# Side-chain replacements in a minibinder against a Sulfuracidifex protein

## The starting interface

The starting design was an 88-residue helical minibinder directed at a dinitrogenase iron-molybdenum cofactor biosynthesis domain-containing protein from Sulfuracidifex.

Target sequence: MICTTVDKDMRIQVFSKGELMILYDPEKKEVVYKEDNVALKSKARRPEATKECIKLKADTILGAHGSFCFPSFMMGRKAGKKLIYADPGTPVFEVKGKEVTISEVLYSSFTAMKERLTEHHT

Starting binder sequence: DELEEAFKKLIKKADKEKGFENDPPLMADALVFLFKAFAKWAKKNGGGGKMKEIVDDYLDALDELDFDDEVERELFEALKEALEKLVQ

Predicted starting complex, target first:
């Protein structure tokens, strides 16, 4: 079972933006859980989404590129989950994830901070 | 810009040290380096209040982690202390 966040077209999105949280069975190609992404109401969206995926008992957590800041990575790792990522906008039914590495964690942290600090620049 | 250069240096180091993602002390050091670069930039550009908000949110997220390993707990306490000092 893969837990991820998607838009209304079932395309993966970063944990901080995805409208829906889903649990996807890649063997059956079925979505077995679909609800609003409650993490969007949190101050710490990426870690909250990761916590919800763990509560759903997913064995794999998939985040669009930029989803795995360090607390999210550590939560998933300590829960024994496989952590993978792919490009935002990829249809969830077509996704082949890459293993989350430190480069992905650093990228996620860098982009989130840069956007928050330089938001008024164009 | 200087943030992009700091990030590129960090990624080059991470790529050279295979297994880096499986070593929380090295990962925490990388994060401290990244936060230092952003704090330095924010200080020059008047973003200190925003930087403190970002750090506070990050610290709140770290407090949600459950550490039953003494080494990991000490590591995360050291990380929290380093981040708090950056925004004083």
């Amino acid at each position: 079972m893969i837990c991820t966040t998607v838009d209304k077209d079932m395309r993966i999105q970063v944990f901080s933006k995805g409208e829906l949280m889903i649990l996807y069975d890649p063997e059956k190609k079925e979505v077995v859980y679909k609800e609003d992404n409650v993490a969007l109401k949190s101050k710490a969206r990426r870690p909250e989404a990761t916590k919800e995926c763990i509560k759903l008992k997913a064995d794999t957590i998939l985040g669009a590129h930029g989803s795995f800041c360090f607390p999210s990575f550590m939560m998933g790792r300590k829960a024994g989950k496989k952590l993978i990522y792919a490009d935002p906008g990829t249809p969830v039914f077509e996704v082949k994830g890459k293993e989350v590495t430190i480069s992905e964690v650093l990228y996620s942290s860098f982009t989130a901070m840069k956007e928050r600090l330089t938001e008024h620049h164009t | 810009d200087e943030l992009e250069e700091a990030f590129k240096k960090l990624i080059k180091k991470a790529d050279k040290e295979k297994g880096f993602e499986n070593d929380p002390p090295l990962m925490a050091d990388a994060l401290v380096f990244l936060f230092k670069a952003f704090a330095k930039w924010a200080k020059k550009n008047g973003g200190g209040g925003k930087m403190k908000e970002i750090v506070d949110d990050y610290l709140d997220a770290l407090d949600e982690l459950d550490f039953d390993d003494e080494v990991e707990r000490e590591l995360f306490e050291a990380l929290k202390e380093a981040l708090e000092k950056l925004v004083q």

Binder helices 1 and 2 lay along the target's Ile102 to Thr118 helix. Helix 3 reached from target Leu117 to a patch around Phe70, Pro71 and Met74, which helix 4 also touched. All structures and binding effects were computed rather than measured, and may be mistaken.

Each candidate was built on, and compared with, the best design so far, called the incumbent. Replaced residues always belong to the binder, and their contact partners to the target.

## The central helices

The first candidate changed Met27 to Tyr and Ile54 to Lys. Met27 had packed against target Phe70 and Ile102, and Ile54 against Met113, Arg116 and Leu117. The predicted effect was much weaker binding, with no reliable pose. Lysine may have been a poor fit for a largely nonpolar site beside an arginine.

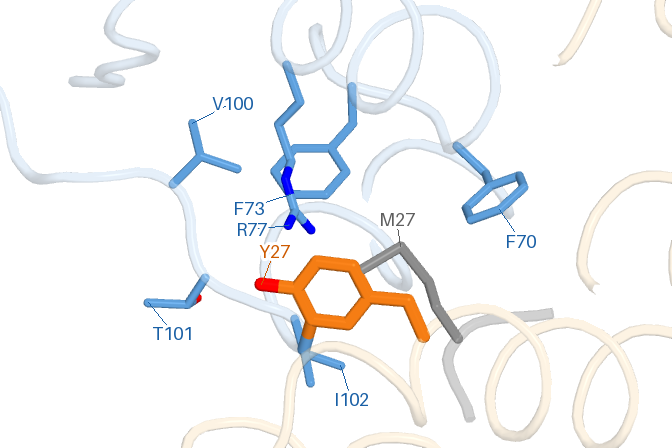
Met27 to Tyr near target Phe70, Phe73 and Ile102, with the old side chain gray, the new one orange and target residues blue. Only one of the repeated predictions is pictured each time, with dashes for its possible hydrogen bonds; the text goes by what most predictions agree on, which may be fewer bonds.

Phe38 to Pro came with Asp57 to Asn and Leu62 to Glu. Phe38 had covered target Phe110, Met113, Lys114 and Leu117, Asp57 had paired with Lys43 and Arg116, and Leu62 had touched Phe70. Predicted binding worsened greatly, and no dependable complex emerged. Proline in a helix, lost salt bridges and charge beside Phe70 were all plausible causes.

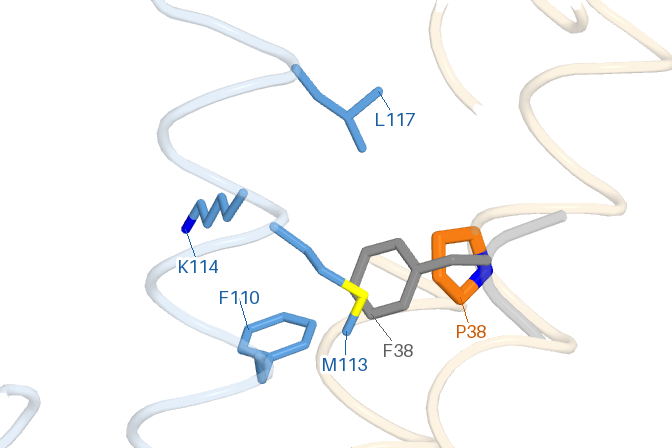
Phe38 to Pro, with target Phe110, Met113, Lys114 and Leu117.

Tyr58 to His and Glu72 to Gly altered a contact with target Pro71 and a salt bridge to Lys78, respectively. Modelled stability was essentially unchanged, and the incumbent stayed. His58 still met Pro71, while Gly72 only grazed Met74 and Arg77, suggesting that neither original side chain was essential.

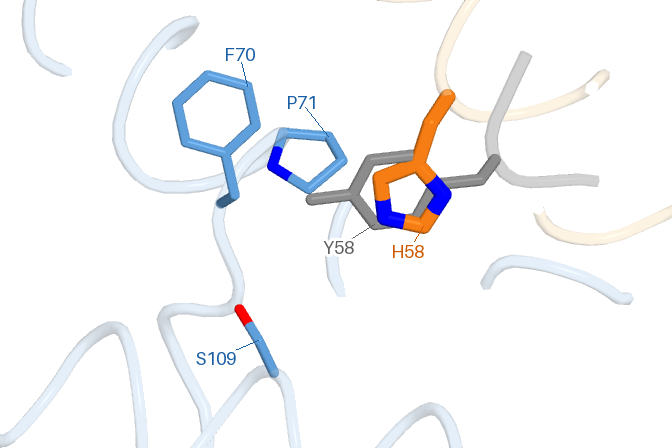
Tyr58 to His, with target Phe70, Pro71 and Ser109.

The next candidate combined Ala30 to Leu, Asp57 to Asn and Tyr58 to Phe. The old residues had contacted target Leu106, the Lys43 and Arg116 pair, and Pro71, respectively. Binding was expected to be far weaker, and the binder could not be placed confidently. Leucine may have crowded a site sized for alanine, although Asp57 again lost its charge.

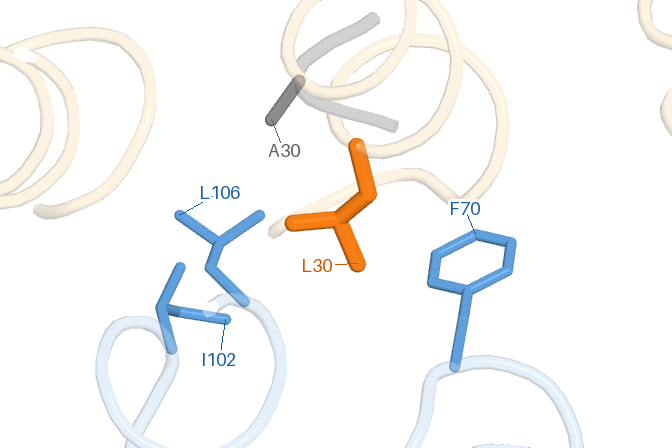
Ala30 to Leu, with target Phe70, Ile102 and Leu106.

Leu10 to Ala, Leu62 to Met and Leu65 to His replaced leucines resting on target Leu106, on Phe70, and on Met74 and Met75, respectively. The computed verdict was much worse binding, without a trustworthy pose. Nonpolar packing may have suffered at several sites together.

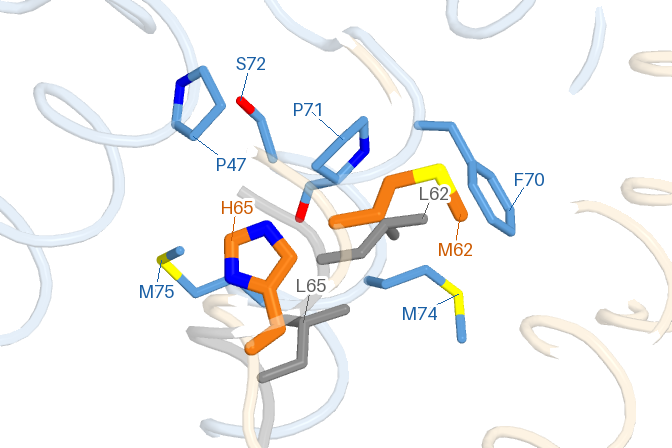
Leu65 to His and Leu62 to Met, with target Phe70, Pro71, Met74 and Met75.

## The start of helix 2 and its surroundings

Pro24 to Leu was paired with Asp66 to Gly. Pro24 had made no consistent contact, and Asp66 had only brushed target Lys78. The pair was predicted to stabilize the complex, and this candidate became the incumbent. Leu24 reached Met74 and Arg77, Gly66 stayed marginally in touch with Lys78, and binder Asp68 gained a salt bridge to that lysine. Leucine probably extended the nonpolar interface, although glycine may also have helped the loop settle.

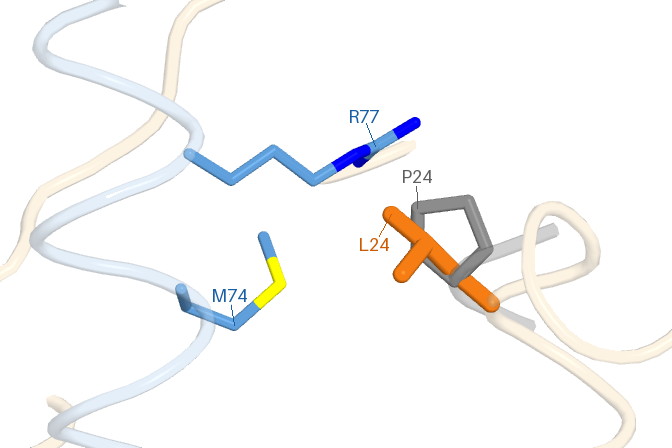
Pro24 to Leu, with target Met74 and Arg77.

Leu3 to Ala and Pro25 to Glu affected residues with no steady target contact in the new incumbent. The expected effect was far weaker binding, with no credible pose. Contacts did not explain this; the binder's own fold may have been disturbed.

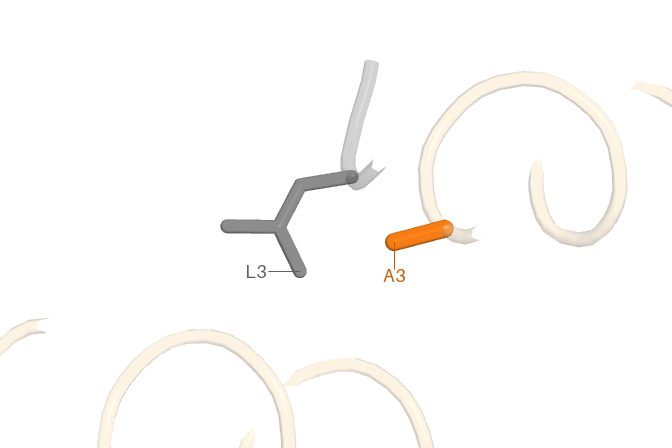
Leu3 to Ala, with no target residue near enough to be drawn.

Phe20 to Met accompanied Met27 to Trp. Both old residues had touched target Ile102, and Met27 also Phe70, Phe73 and Val105. Predicted binding held steady, so the incumbent was retained. Those contacts persisted and Trp27 added Thr101, while binder Leu31 lost Leu106. Position 27 apparently had room for a large ring, so size alone was unlikely to explain the earlier Tyr27 candidate.

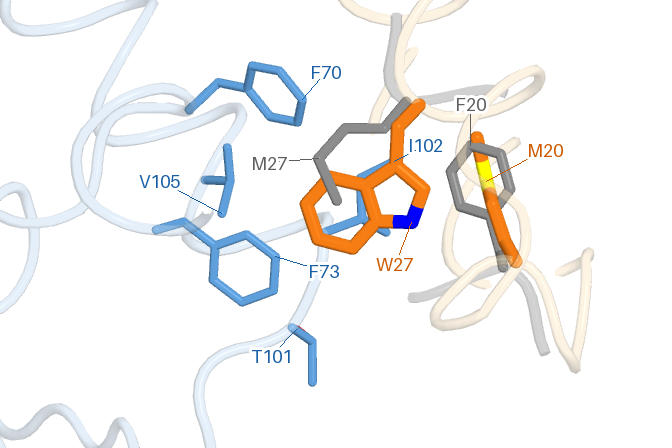
Met27 to Trp and Phe20 to Met, with target Phe70, Phe73, Thr101, Ile102 and Val105.

## Around target Met74, Met113 and Leu117

Met51 to Asn and Leu65 to Met changed a faint contact with target Leu117 and packing against Met74 and Met75, respectively. The modelled complex was strongly destabilized, and its arrangement was uncertain. Asparagine may have weakened helix 3, or position 65 may have needed leucine's branched shape.

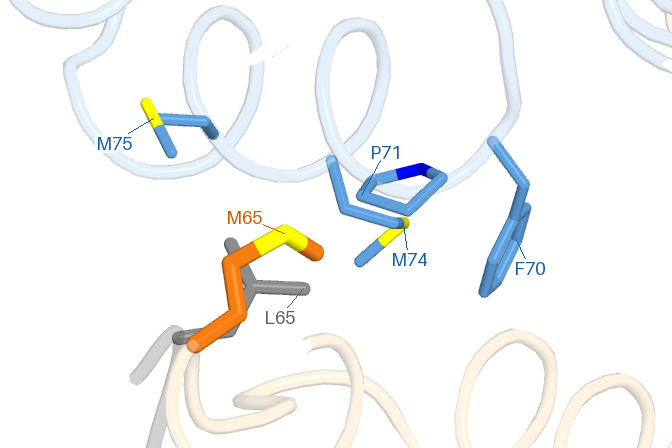
Leu65 to Met, overlaid on the incumbent's pose, with target Phe70, Pro71, Met74 and Met75.

Phe35 to Met and Asp68 to Phe replaced a ring on target Met113 and the salt-bridge partner of Lys78. Binding was expected to weaken sharply, and no convincing pose was found. Losing either the rigid ring or the loop's charge could have been responsible.

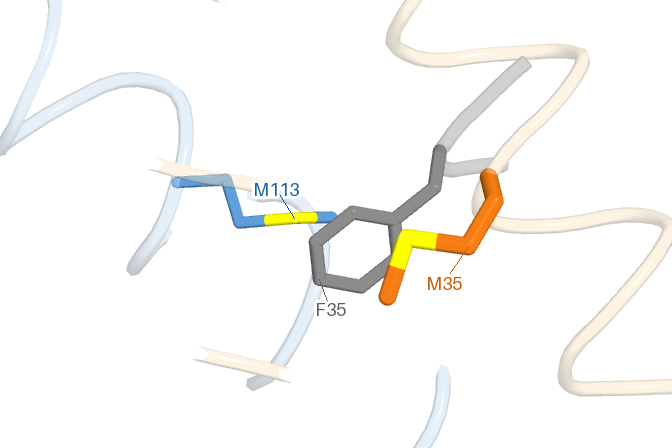
Phe35 to Met, with target Met113.

Glu4 to Pro came with Phe38 to Leu. Both old residues had packed on target Phe110, and Phe38 also on Met113, Lys114 and Leu117. The computed verdict was far poorer binding, with no reliable placement. Leucine probably could not cover the same surface, and proline may have disturbed helix 1.

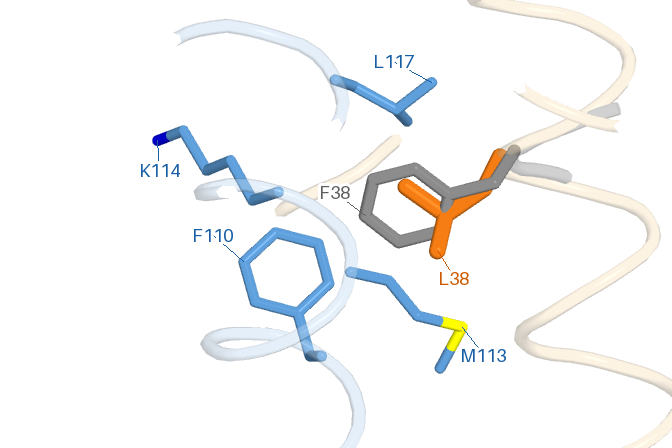
Phe38 to Leu, with target Phe110, Met113, Lys114 and Leu117.

Leu31 to Trp and Lys50 to Trp enlarged residues lying against target Phe70 and Leu106, and against Leu117, respectively. The pair was predicted to destabilize the complex severely, and no dependable pose remained. Tryptophan was plausibly too bulky for the central position 31.

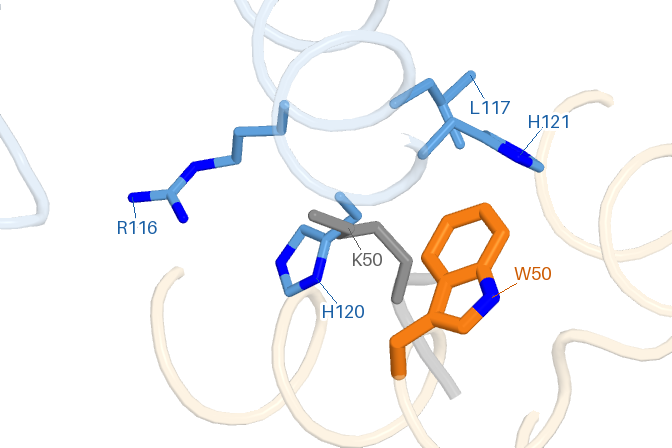
Lys50 to Trp, with target Arg116, Leu117, His120 and His121.

## Helix 1 and the contacts near target Pro71

Ala14 to Val, Asp56 to Lys and Tyr58 to Asp were made together. Ala14 had touched target Ile102, Asp56 had no steady partner, and Tyr58 had packed on Phe70 and Pro71. The predicted effect was much stronger binding, and all three were carried into a new incumbent.

Val14 kept Ile102, Lys56 remained uninvolved, and Asp58 retained only Pro71. Binder Leu62 gained Pro71 and Met74, while the salt bridges from Asp57 to Lys43 and from Glu72 to Lys78 disappeared. Valine may have filled its site better, and removing the ring may have let helix 3 reseat, but no replacement was isolated.

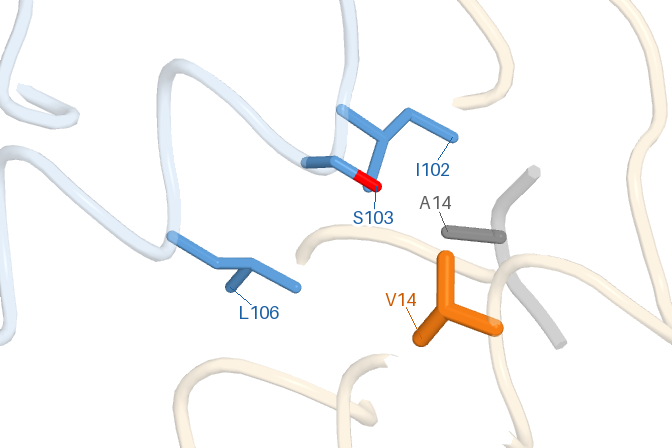
Ala14 to Val, with target Ile102, Ser103 and Leu106.

Leu3 to Phe and Phe67 to Glu changed residues then resting on target Phe110 and Met74, respectively. Predicted binding worsened greatly. Phe3 kept Phe110, but Glu67 left Met74 and only grazed Lys78, and binder Leu10, Ile54 and Asp58 lost packing contacts. Uncovering Met74 was a plausible cost.

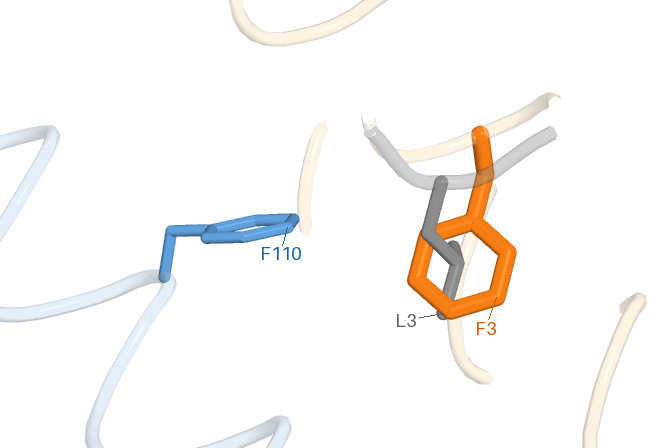
Leu3 to Phe, with target Phe110.

Phe7 to Tyr, Leu10 to Gln and Glu64 to Met followed. Phe7 had contacted target Leu106, Tyr107 and Phe110, Leu10 had packed on Leu106, and Glu64 had paired with Lys51. The modelled complex was destabilized. Tyr7 kept its partners, but Gln10 and Met64 scarcely reached theirs, and binder Leu34 lost its packing. A polar group beside Leu106 and the missing salt bridge could both have contributed.

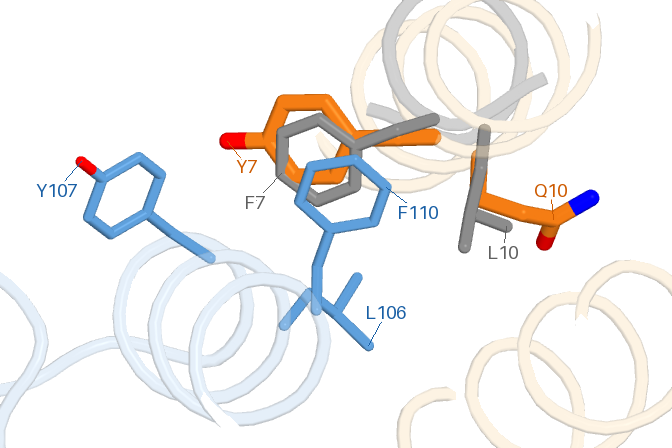
Phe7 to Tyr and Leu10 to Gln, with target Leu106, Tyr107 and Phe110.

Leu34 to Phe was combined with Phe35 to His and Ala61 to Glu. Leu34 had packed on target Ser109, Phe110 and Met113, Phe35 on Met113, and Ala61 had skimmed Pro71 and Met75. Binding was expected to be much weaker. Phe34 exchanged Ser109 for Leu106, His35 kept Met113, and Glu61 met Pro71, while binder Leu24, Leu31 and Ile54 lost contacts. Added bulk and polarity probably unsettled the central packing.

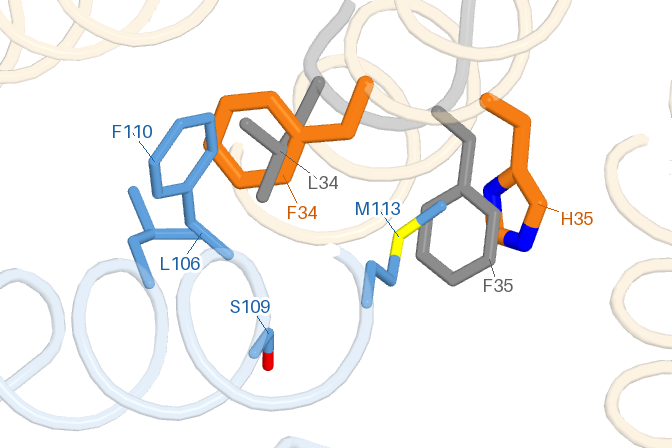
Leu34 to Phe and Phe35 to His, with target Leu106, Ser109, Phe110 and Met113.

## The loops and the flanks of the interface

Asp23 to Ser, Phe67 to Ala and Glu72 to Ala shortened residues that had, respectively, brushed target Ile102, packed on Met74 and paired with Arg77. The computed verdict was worse binding. Ser23 still brushed Ile102, Ala67 had no steady partner, and Ala72 only grazed Met74. Binder Asp69 took over the Arg77 salt bridge, so the missing Phe67 ring again seemed a likely cost.

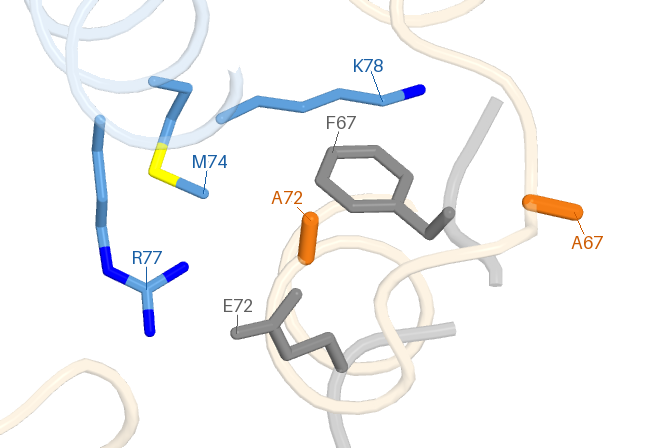
Glu72 to Ala and Phe67 to Ala, with target Met74, Arg77 and Lys78.

Phe7 to Leu was paired with Ala61 to Leu. Phe7 had lain against target Leu106, Tyr107 and Phe110, while Ala61 had hardly reached Pro71 and Met75. The pair was predicted to stabilize the complex, giving a new incumbent. Leu7 preserved its partners, and Leu61 packed on Pro47, Pro71 and Met75, although binder Ile11 lost Leu106 and Leu62 lost Pro71. Leucine at 61 probably filled a nonpolar gap for which alanine was too short and glutamate too polar.

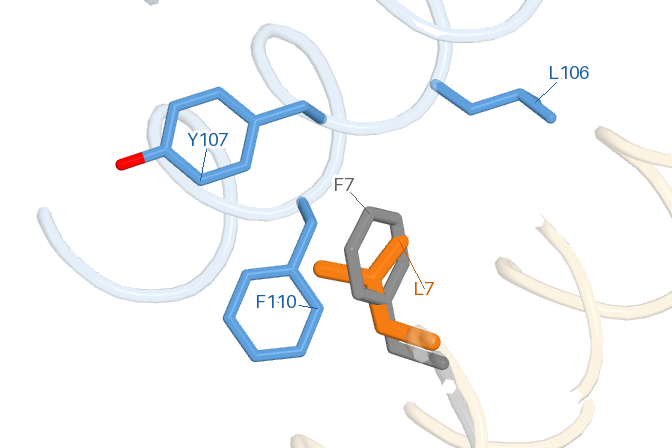
Phe7 to Leu, with target Leu106, Tyr107 and Phe110.

Leu3 to Ala returned, now with Phe20 to Tyr. Leu3 had packed on target Phe110, and Phe20 had lightly touched Ile102. The modelled effect was far weaker binding. Both contacts survived, but binder Asp1 lost its salt bridge to Lys114 and Leu10 lost Leu106. Helix 1 may have shifted, although these changes hardly accounted for so large an effect.

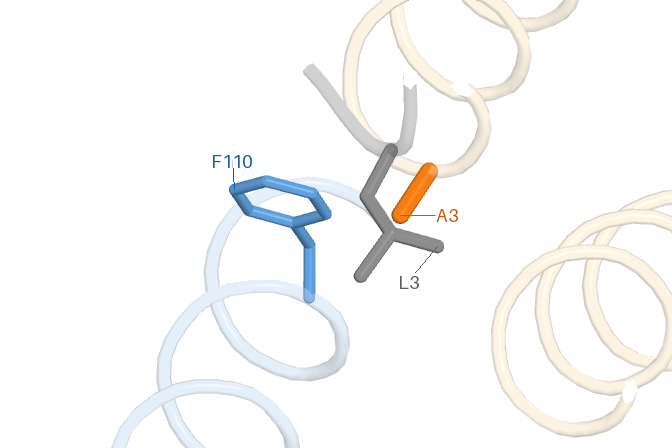
Leu3 to Ala, with target Phe110.

## The interface as a whole

The best design carried Phe7 to Leu, Ala14 to Val, Pro24 to Leu, Asp56 to Lys, Tyr58 to Asp, Ala61 to Leu and Asp66 to Gly. It had a confidently modelled interface and was predicted to bind much more strongly than the starting design.

Final binder sequence: DELEEALKKLIKKVDKEKGFENDLPLMADALVFLFKAFAKWAKKNGGGGKMKEIVKDDLDLLDELGFDDEVERELFEALKEALEKLVQ

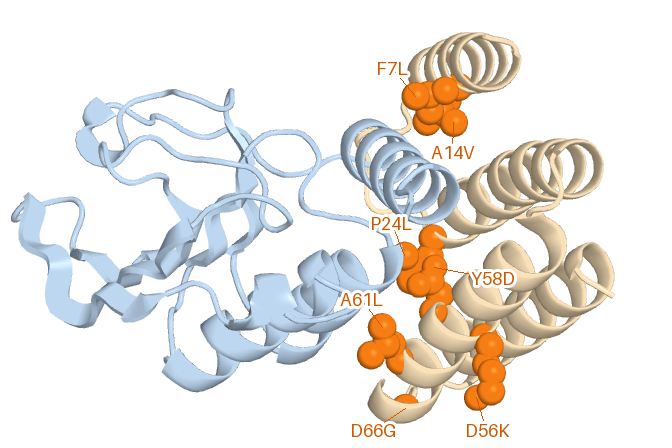
The final complex, with the target pale blue, the binder pale orange and side chains differing from the start as orange spheres.

Because replacements were always made in groups, preferences at single positions remained inferences. The predictions favored nonpolar coverage of two target surfaces. The helix from Ile102 to Leu117 was met by binder Leu3, Leu7, Leu10, Val14, Ala30, Leu34, Phe35, Phe38 and Ile54. The patch around Phe70, Pro71, Met74 and Met75 was met by leucines at 24, 31, 61, 62 and 65 and by Phe67, with Met27 spanning both surfaces.

At the rim, the favored design placed acids against target bases: Glu53 and Asp57 at Lys43 and Arg116, Glu64 at Lys51, Glu72 at Arg77, and Asp1 and Glu4 at Lys114. Position 58 did not need a ring.

Overall, the predictions favored moderately larger aliphatic side chains at underfilled sites, while keeping Leu3 and the rings at 35, 38 and 67. They weighed against added bulk at 30, 31 and 34, polar residues at 10, 54, 62 and 65, and new prolines within helices.